# Mutating a minibinder against an archaeal UspA domain-containing protein

The target is a UspA domain-containing protein from Archaea, or possibly one domain of it: MLMITSVLVPVDGSKYSEKALRYAVGLVKSIGAKELIVLHVIDSSLPYFERLKKELEREAEDILNEACNICRSLGVTCKKESRIGIPFIEIMKVAKEMGVDLIVIAQRSRSLKHHPHFIGSTAERVAVYSSVNVLLVKT

The starting minibinder: MRVVRRLEISIEYRRDPGRGDYIYTAHIYVERSDGDENIELYLYSNVSEDELYELIEEVLRALLLQ

Predicted structure:
Amino acid sequence: MLMITSVLVPVDGSKYSEKALRYAVGLVKSIGAKELIVLHVIDSSLPYFERLKKELEREAEDILNEACNICRSLGVTCKKESRIGIPFIEIMKVAKEMGVDLIVIAQRSRSLKHHPHFIGSTAERVAVYSSVNVLLVKT
Amino acid sequence: MRVVRRLEISIEYRRDPGRGDYIYTAHIYVERSDGDENIELYLYSNVSEDELYELIEEVLRALLLQ
């Protein structure tokens, strides 16, 4: 018997996270999952975070609204979540807090090439350290 | 028309050295006339072989509905 009822999709406004979202919507519809959650994490570790916090919060709301518009256009309602912190940590926290069965995440993000000193991407860290199942969209 | 030209599924059952548990991982590659899809699954829950195959089937179904 299929065990996936709640799906979490981290979004960052990029075409990569949008593709992951579209996969997640398709999967939710196919398996009859009860819940699709879209999450945006404002990265508080960035050096300009304190100066730009209000702008980042506004951007987060825009990103989440667009994600839910996409879901709605495809016949699925979503739950919006916003967090401030280290992205892969916050993703795993939300997944546990909300009883998520599957994280659907894009391998690529807009910030990967701007942070070459990180070991792995947010998605790679989620895949390695998660206690929740992960579907990694690599294309 | 979205004709599937190639479907590759690779499944591994391997030890997760960080946890000491074994997990399933799966790589799913679909080549279509209009583009490719590349997905990896990391299955941390205690998933039977039957449940693994059911999940892979649902992932493939979701890909075909797009």

All structures and outcomes here are computed predictions, and none has been tested by experiment.

## Trial 1: Leu43Glu and Glu58Tyr

After Leu43Glu and Glu58Tyr, the predicted interface is far less stable than that of the starting design, which remains our template. In the template, Leu43 on the binder's third strand rests against target Asn133, while Glu58 on its helix hydrogen-bonds to target Ser30 and leans on Ile31. The variant cannot be placed reliably, so we have no new contacts to read. A charge at a packing position could hurt, as could losing the helix's carboxylate, but we cannot separate the two.

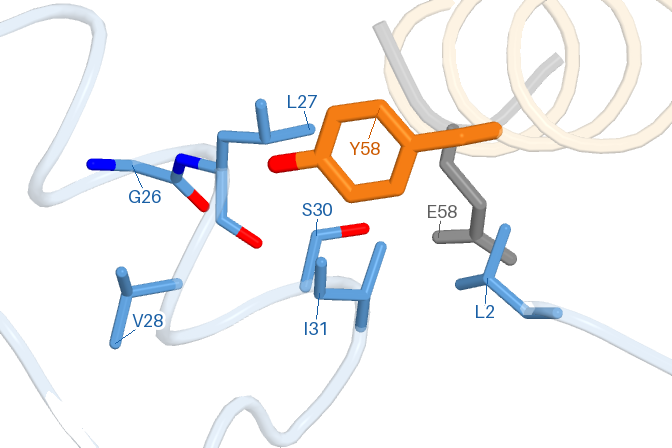
Glu58Tyr, with the variant laid onto the earlier pose, shows the old side chain in gray, the new one in orange, and target residues including Ser30 and Ile31 in blue. Each close-up shows one of several predicted models, with close polar atoms joined by dashes; the discussion ignores those that don't recur across predictions.

## Trial 2: Glu37Gln

Carrying Glu37Gln, the design is predicted to be a weaker binder than the template. Glu37, in a binder loop, forms a salt bridge with target Lys19 and a hydrogen bond with target Tyr23. Glutamine only grazes them, and the binder also loses packing against target Thr139 and Val134. Since the two side chains are nearly the same size, the negative charge is probably what matters.

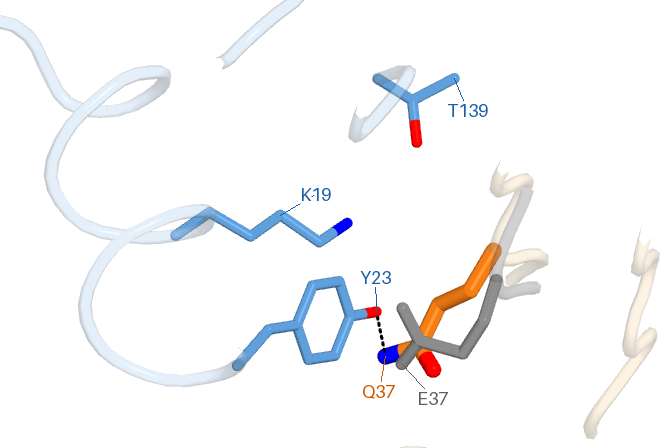
Glu37Gln is shown with target Lys19, Tyr23 and Thr139.

## Trial 3: Glu40Lys and Arg61Thr

With Glu40Lys and Arg61Thr, modelled binding appears diminished. Binder strand position 40 keeps its backbone hydrogen bond to target Leu136 but gives up its salt bridge and packing with target Lys138. On the helix, position 61 hardly reaches target Ser30 with either side chain. Putting a lysine beside a lysine is the likelier cause, although neither mutation is tried alone.

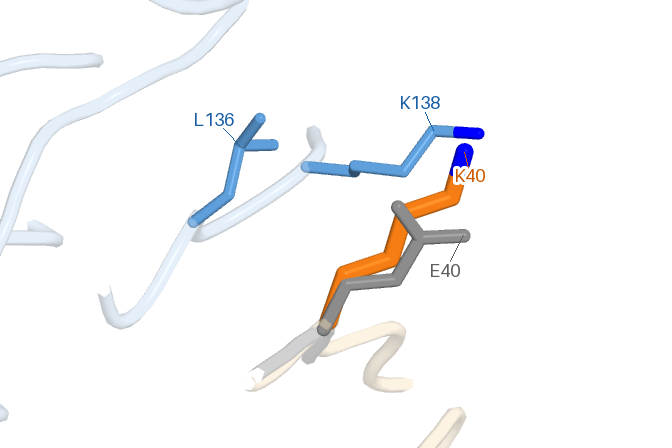
Glu40Lys is shown with target Leu136 and Lys138.

## Trial 4: Glu51Asp

Predicted binding after Glu51Asp moves neither up nor down appreciably, so the template stays. Glu51 on the binder helix only brushes target Met1, whereas aspartate packs against Met1 and Leu2 and hydrogen-bonds to their backbone. Other contacts disappear, including binder Glu54 against target Met1 and the bond from binder Arg19 to target Tyr129. The gains and losses may simply cancel.

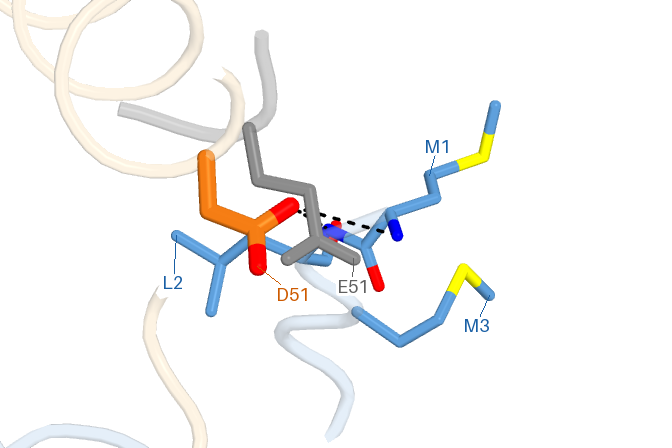
Glu51Asp is shown with target Met1, Leu2 and Met3.

## Trial 5: Arg19Tyr

The modelled interface after Arg19Tyr is plausibly as stable as before, and the mutation is not kept. From its binder loop, Arg19 hydrogen-bonds to the backbone of target Tyr129 and Ser130. Tyrosine makes only glancing contact with target Val128 and Tyr129, but binder Tyr22 now settles against Val128, which may compensate for the lost bonds.

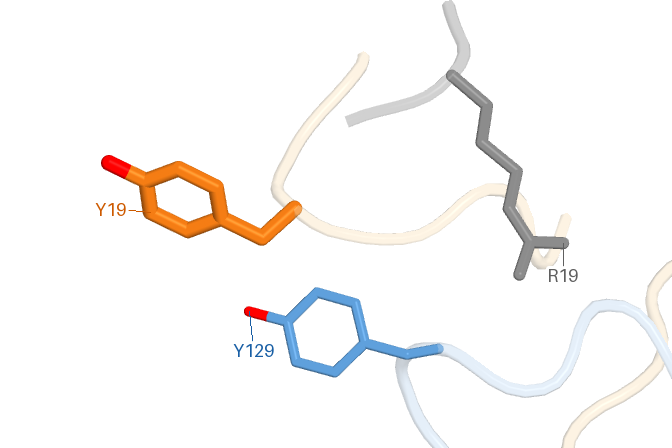
Arg19Tyr is shown near target Tyr129, with the old binder laid onto the new pose.

## Trial 6: Asn38Pro and Glu40Asp

With Asn38Pro and Glu40Asp, the design is expected to bind more strongly, and it becomes the new template. Previously, the backbones of binder Asn38, Glu40 and Tyr42 paired with target Lys138, Leu136 and Val134, respectively. Now the pairing slips by two residues: Asp40 pairs with Lys138 and Tyr42 with Leu136, while Pro38 in the loop lies at the fringe of target Lys19 and Tyr23. Binder Leu41 gains packing against target Tyr23 and Val137, though the salt bridge to Lys138 goes and binder Ile39 leaves target Leu135.

Proline has no backbone NH to donate, so it may disfavor the old pairing and encourage the new one. The mutations arrive together, however, and the credit belongs to the pair.

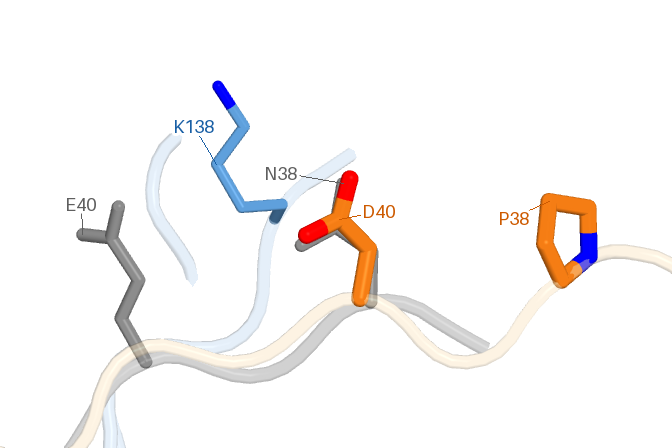
Asn38Pro and Glu40Asp are shown with target Lys138.

## Trial 7: Asp40Arg and Leu43Met

In the presence of Asp40Arg and Leu43Met, computed binding appears greatly diminished. On the template's strand, Asp40 lies against target Lys138 and Leu43 now sits on target Leu135. The variant has no dependable placement on the target. Repulsion between arginine and Lys138 would be consistent with the earlier lysine at position 40, but the more flexible methionine may contribute too.

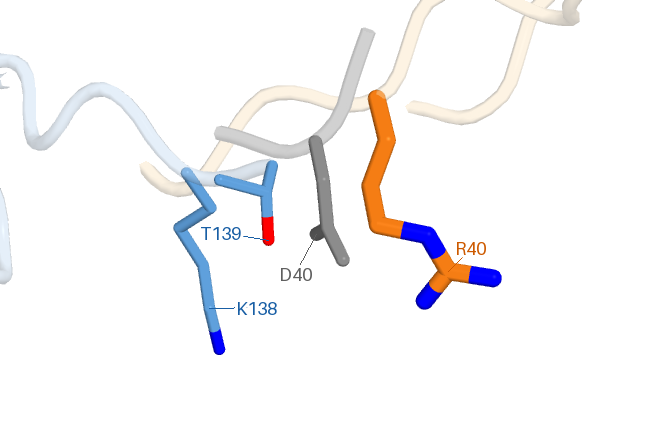
Asp40Arg is shown with target Lys138 and Thr139.

## Trial 8: Arg19Lys

Per the model, Arg19Lys leaves binding about level with the template, which keeps its arginine. That arginine packs against target Ser130 and hydrogen-bonds to its backbone, whereas the binder's new lysine bonds to the backbone of target Val128. Both are long, positive donors suited to backbone carbonyls, so one bond seems to stand in for the other.

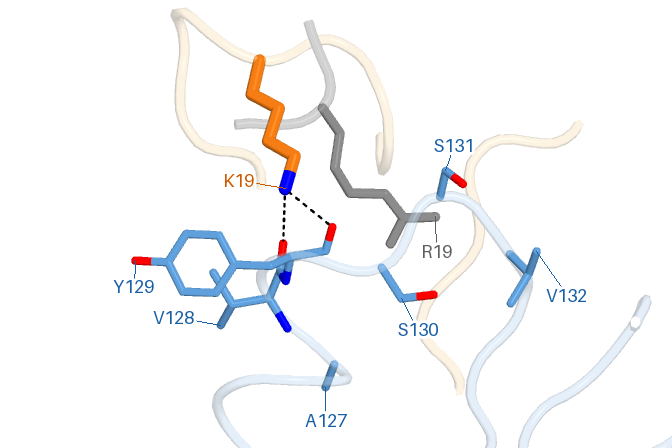
Arg19Lys is shown beside the target stretch from Ala127 to Val132.

## Trial 9: Gly18Ala

The computed interface after Gly18Ala is plausibly more stable, and the mutation joins Pro38 and Asp40 in the template. Gly18, in a binder loop, has no consistent contact with the target, while alanine rests against target Tyr129. A methyl group offers that aromatic residue a small nonpolar surface to pack on, and it may also restrain a loop that glycine leaves flexible.

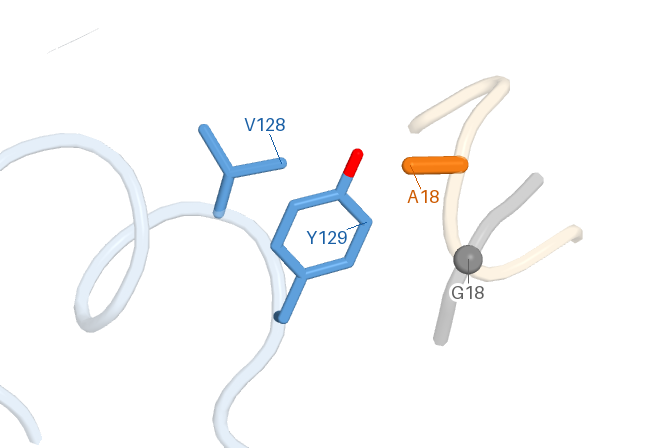
Gly18Ala is shown with target Val128 and Tyr129.

## Trial 10: Leu43Trp and Glu58Thr

Carrying Leu43Trp and Glu58Thr, the design is predicted to be a far weaker binder. Tryptophan keeps leucine's contact with target Leu135 and also reaches Leu102 and Asn133, but threonine loses glutamate's hold on target Ser30 and Ile31. The binder shifts, and its helix residues Ala62 and Leu63 come away from target Leu27 and Tyr23. The bulky ring may pry the helix off, the short threonine may fail to anchor it, or both.

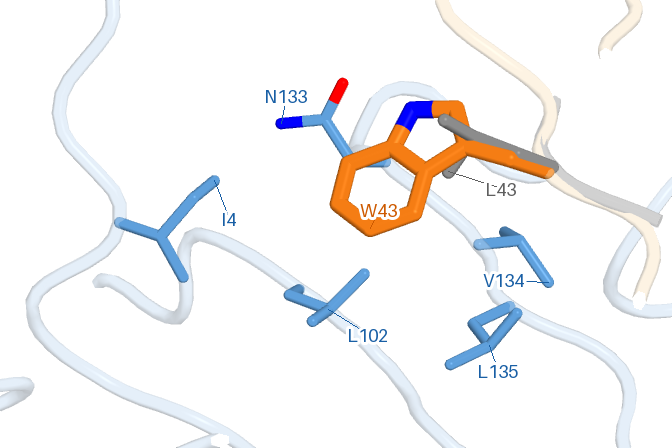
Leu43Trp is shown among target residues including Leu102, Asn133 and Leu135.

## Trial 11: Tyr42Glu and Ser45Asn

With Tyr42Glu and Ser45Asn, binding appears reduced in the prediction. On the binder strand, Glu42 preserves the backbone pairing with target Leu136, packs against it, and replaces tyrosine's packing on target Lys138 with a salt bridge. Asn45 loses serine's hydrogen bond to target Asn133, although binder Asn46 picks one up with the backbone of target Ser130. The chemistry at 42 looks reasonable, so suspicion falls on 45, though this pair alone cannot settle it.

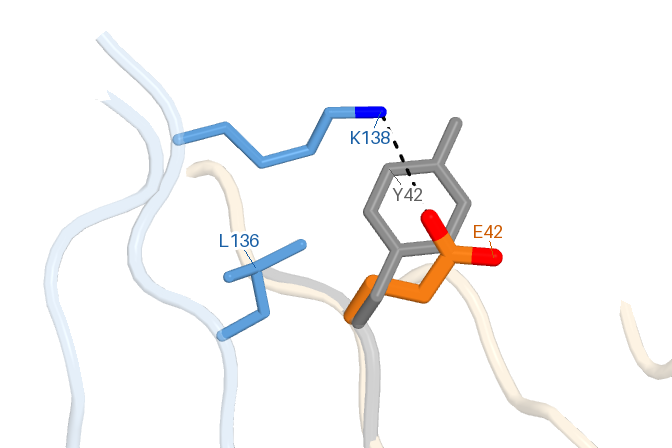
Tyr42Glu is shown with target Leu136 and Lys138.

## Trial 12: Val47Lys

Predicted binding after Val47Lys moves downward. Val47, in the loop following the binder strand, just skims target Asn133, and lysine does no more with target Ser131. Elsewhere, binder Asn46 gains a bond to the backbone of target Ser130, and binder Leu55 meets target Leu102. These contacts do not explain the decline.

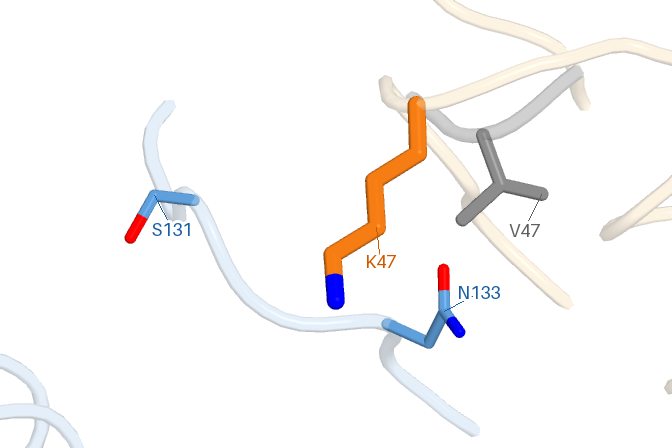
Val47Lys is shown with target Ser131 and Asn133, with the old binder laid onto the new pose.

## Trial 13: Tyr42Glu and Tyr44Phe

After Tyr42Glu and Tyr44Phe, the predicted interface is about as stable as before, and the template stands. Binder Glu42 retains the pairing with target Leu136 and the packing on Lys138, to which it adds a salt bridge. Binder Phe44, like tyrosine, lies across target Ala127, Val134 and Leu136 and pairs with the Val134 backbone. Either both mutations are neutral or their effects offset each other.

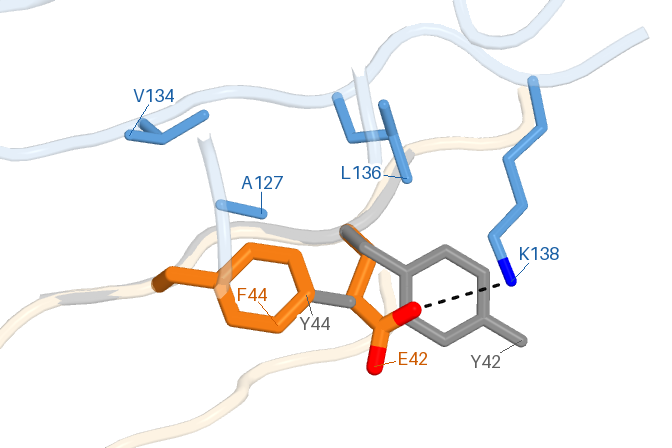
Tyr42Glu and Tyr44Phe are shown with target Ala127, Val134, Leu136 and Lys138.

## Trial 14: Ile39Val

With Ile39Val, the design is expected to bind far more weakly than the template. Ile39, at the start of the binder strand, has only marginal contact with target Tyr23, and the smaller valine actually packs against it, so the contacts do not account for the loss. The missing methyl group may matter within the binder's own fold, but that is conjecture.

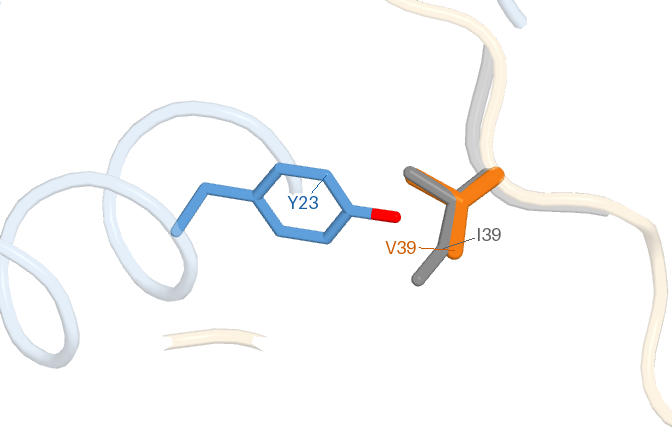
Ile39Val is shown with target Tyr23.

## Trial 15: Ser45Asn

In the presence of Ser45Asn alone, modelled binding appears sharply diminished. Serine and asparagine at this end of the binder strand both hydrogen-bond to target Asn133, so a missing bond cannot be the explanation. Asparagine has now fared poorly with that bond and, in trial 11, without it. Perhaps the site accommodates only a small side chain comfortably.

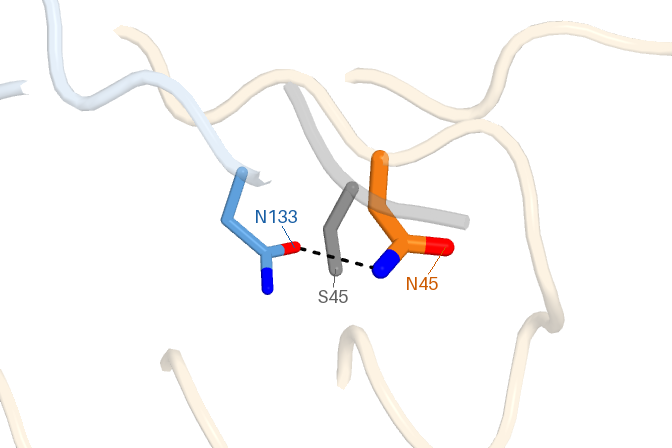
Ser45Asn is shown with target Asn133.

## Trial 16: Arg19Asn

Per the model, binding falls after Arg19Asn. The binder loop loses its hydrogen bond to the backbone of target Ser130, and asparagine finds no lasting contact in return. Lysine and tyrosine, both tolerated on earlier templates, still reach the target at least lightly, so asparagine may simply be too short.

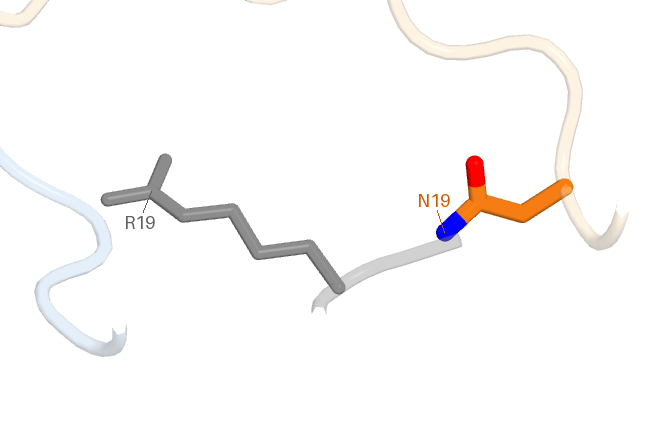
Arg19Asn is shown with the old binder laid onto the new pose and no target residue near enough to draw.

## Trial 17: Leu63Phe

The modelled interface after Leu63Phe is plausibly less stable. Leu63, near the end of the binder helix, packs against target Tyr23, and phenylalanine extends that contact to Gly26 and Leu27. The wider contact gives no obvious reason for a loss, though a rigid ring may fit less comfortably between the binder and target helices.

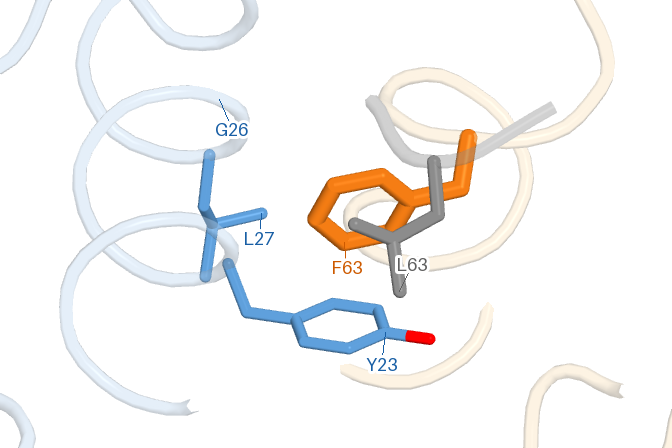
Leu63Phe is shown with target Tyr23, Gly26 and Leu27.

## Trial 18: Tyr44Phe

Carrying Tyr44Phe alone, the design is predicted to be a weaker binder than the template. The ring still covers target Ala127 and Leu136, and the backbone still pairs with Val134, but packing on Val134 is lost, while binder Leu55 gains contact with target Ile4. The hydroxyl may help seat the ring. Since the same mutation alongside Tyr42Glu keeps that packing and comes out even, Glu42 may compensate for it.

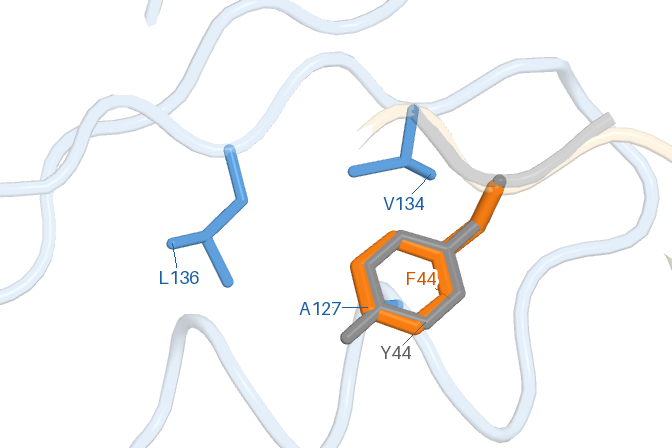
Tyr44Phe is shown with target Ala127, Val134 and Leu136.

## The resulting design: Gly18Ala, Asn38Pro and Glu40Asp

The best design overall is the template from trial 9, which has a confidently modelled interface and is predicted to bind better than the starting design.

Its sequence: MRVVRRLEISIEYRRDPARGDYIYTAHIYVERSDGDEPIDLYLYSNVSEDELYELIEEVLRALLLQ

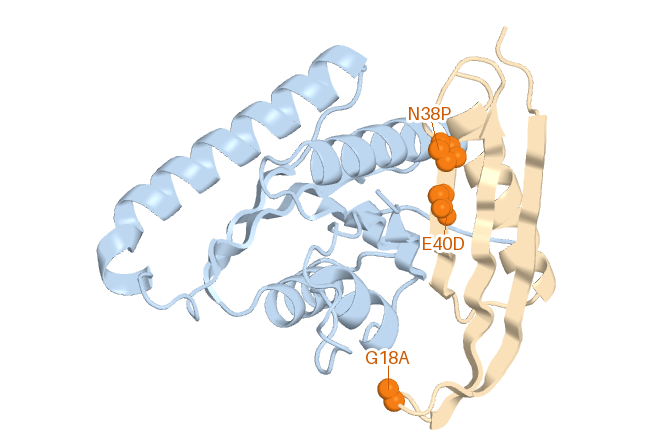
The whole final complex shows the target in pale blue, the binder in pale orange, and the side chains that differ from the start as orange spheres.

## What this target wants from a binder

The predictions favor a binder strand whose positions 40, 42 and 44 pair with the backbone of target Lys138, Leu136 and Val134, the register reached with Pro38 and Asp40 together. Along it, they favor leucines at 41 and 43 over target Leu135, tyrosine at 44 across target Ala127, Val134 and Leu136, and a small serine at 45 beside target Asn133. Isoleucine is preferred to valine at 39 despite its slight contact. Position 42 seems to accept glutamate as well as tyrosine, though glutamate is never tried alone.

On the binder helix, the favored design sets Leu55, Val59, Ala62 and Leu63 against the nonpolar surface of target Leu2, Leu27 and Tyr23, with Glu58 bonding to target Ser30. In the binder loops, the predictions favor an acid at 37 facing target Lys19, alanine at 18 against target Tyr129, and a long side chain such as arginine or lysine at 19.

They disfavor neutralizing binder Glu37, placing asparagine at 19 or 45 or lysine at 47, and introducing phenylalanine on its own at 44 or 63. Positive charge at 40 and replacements of Leu43 or Glu58 also look risky, although that evidence comes only from paired mutations.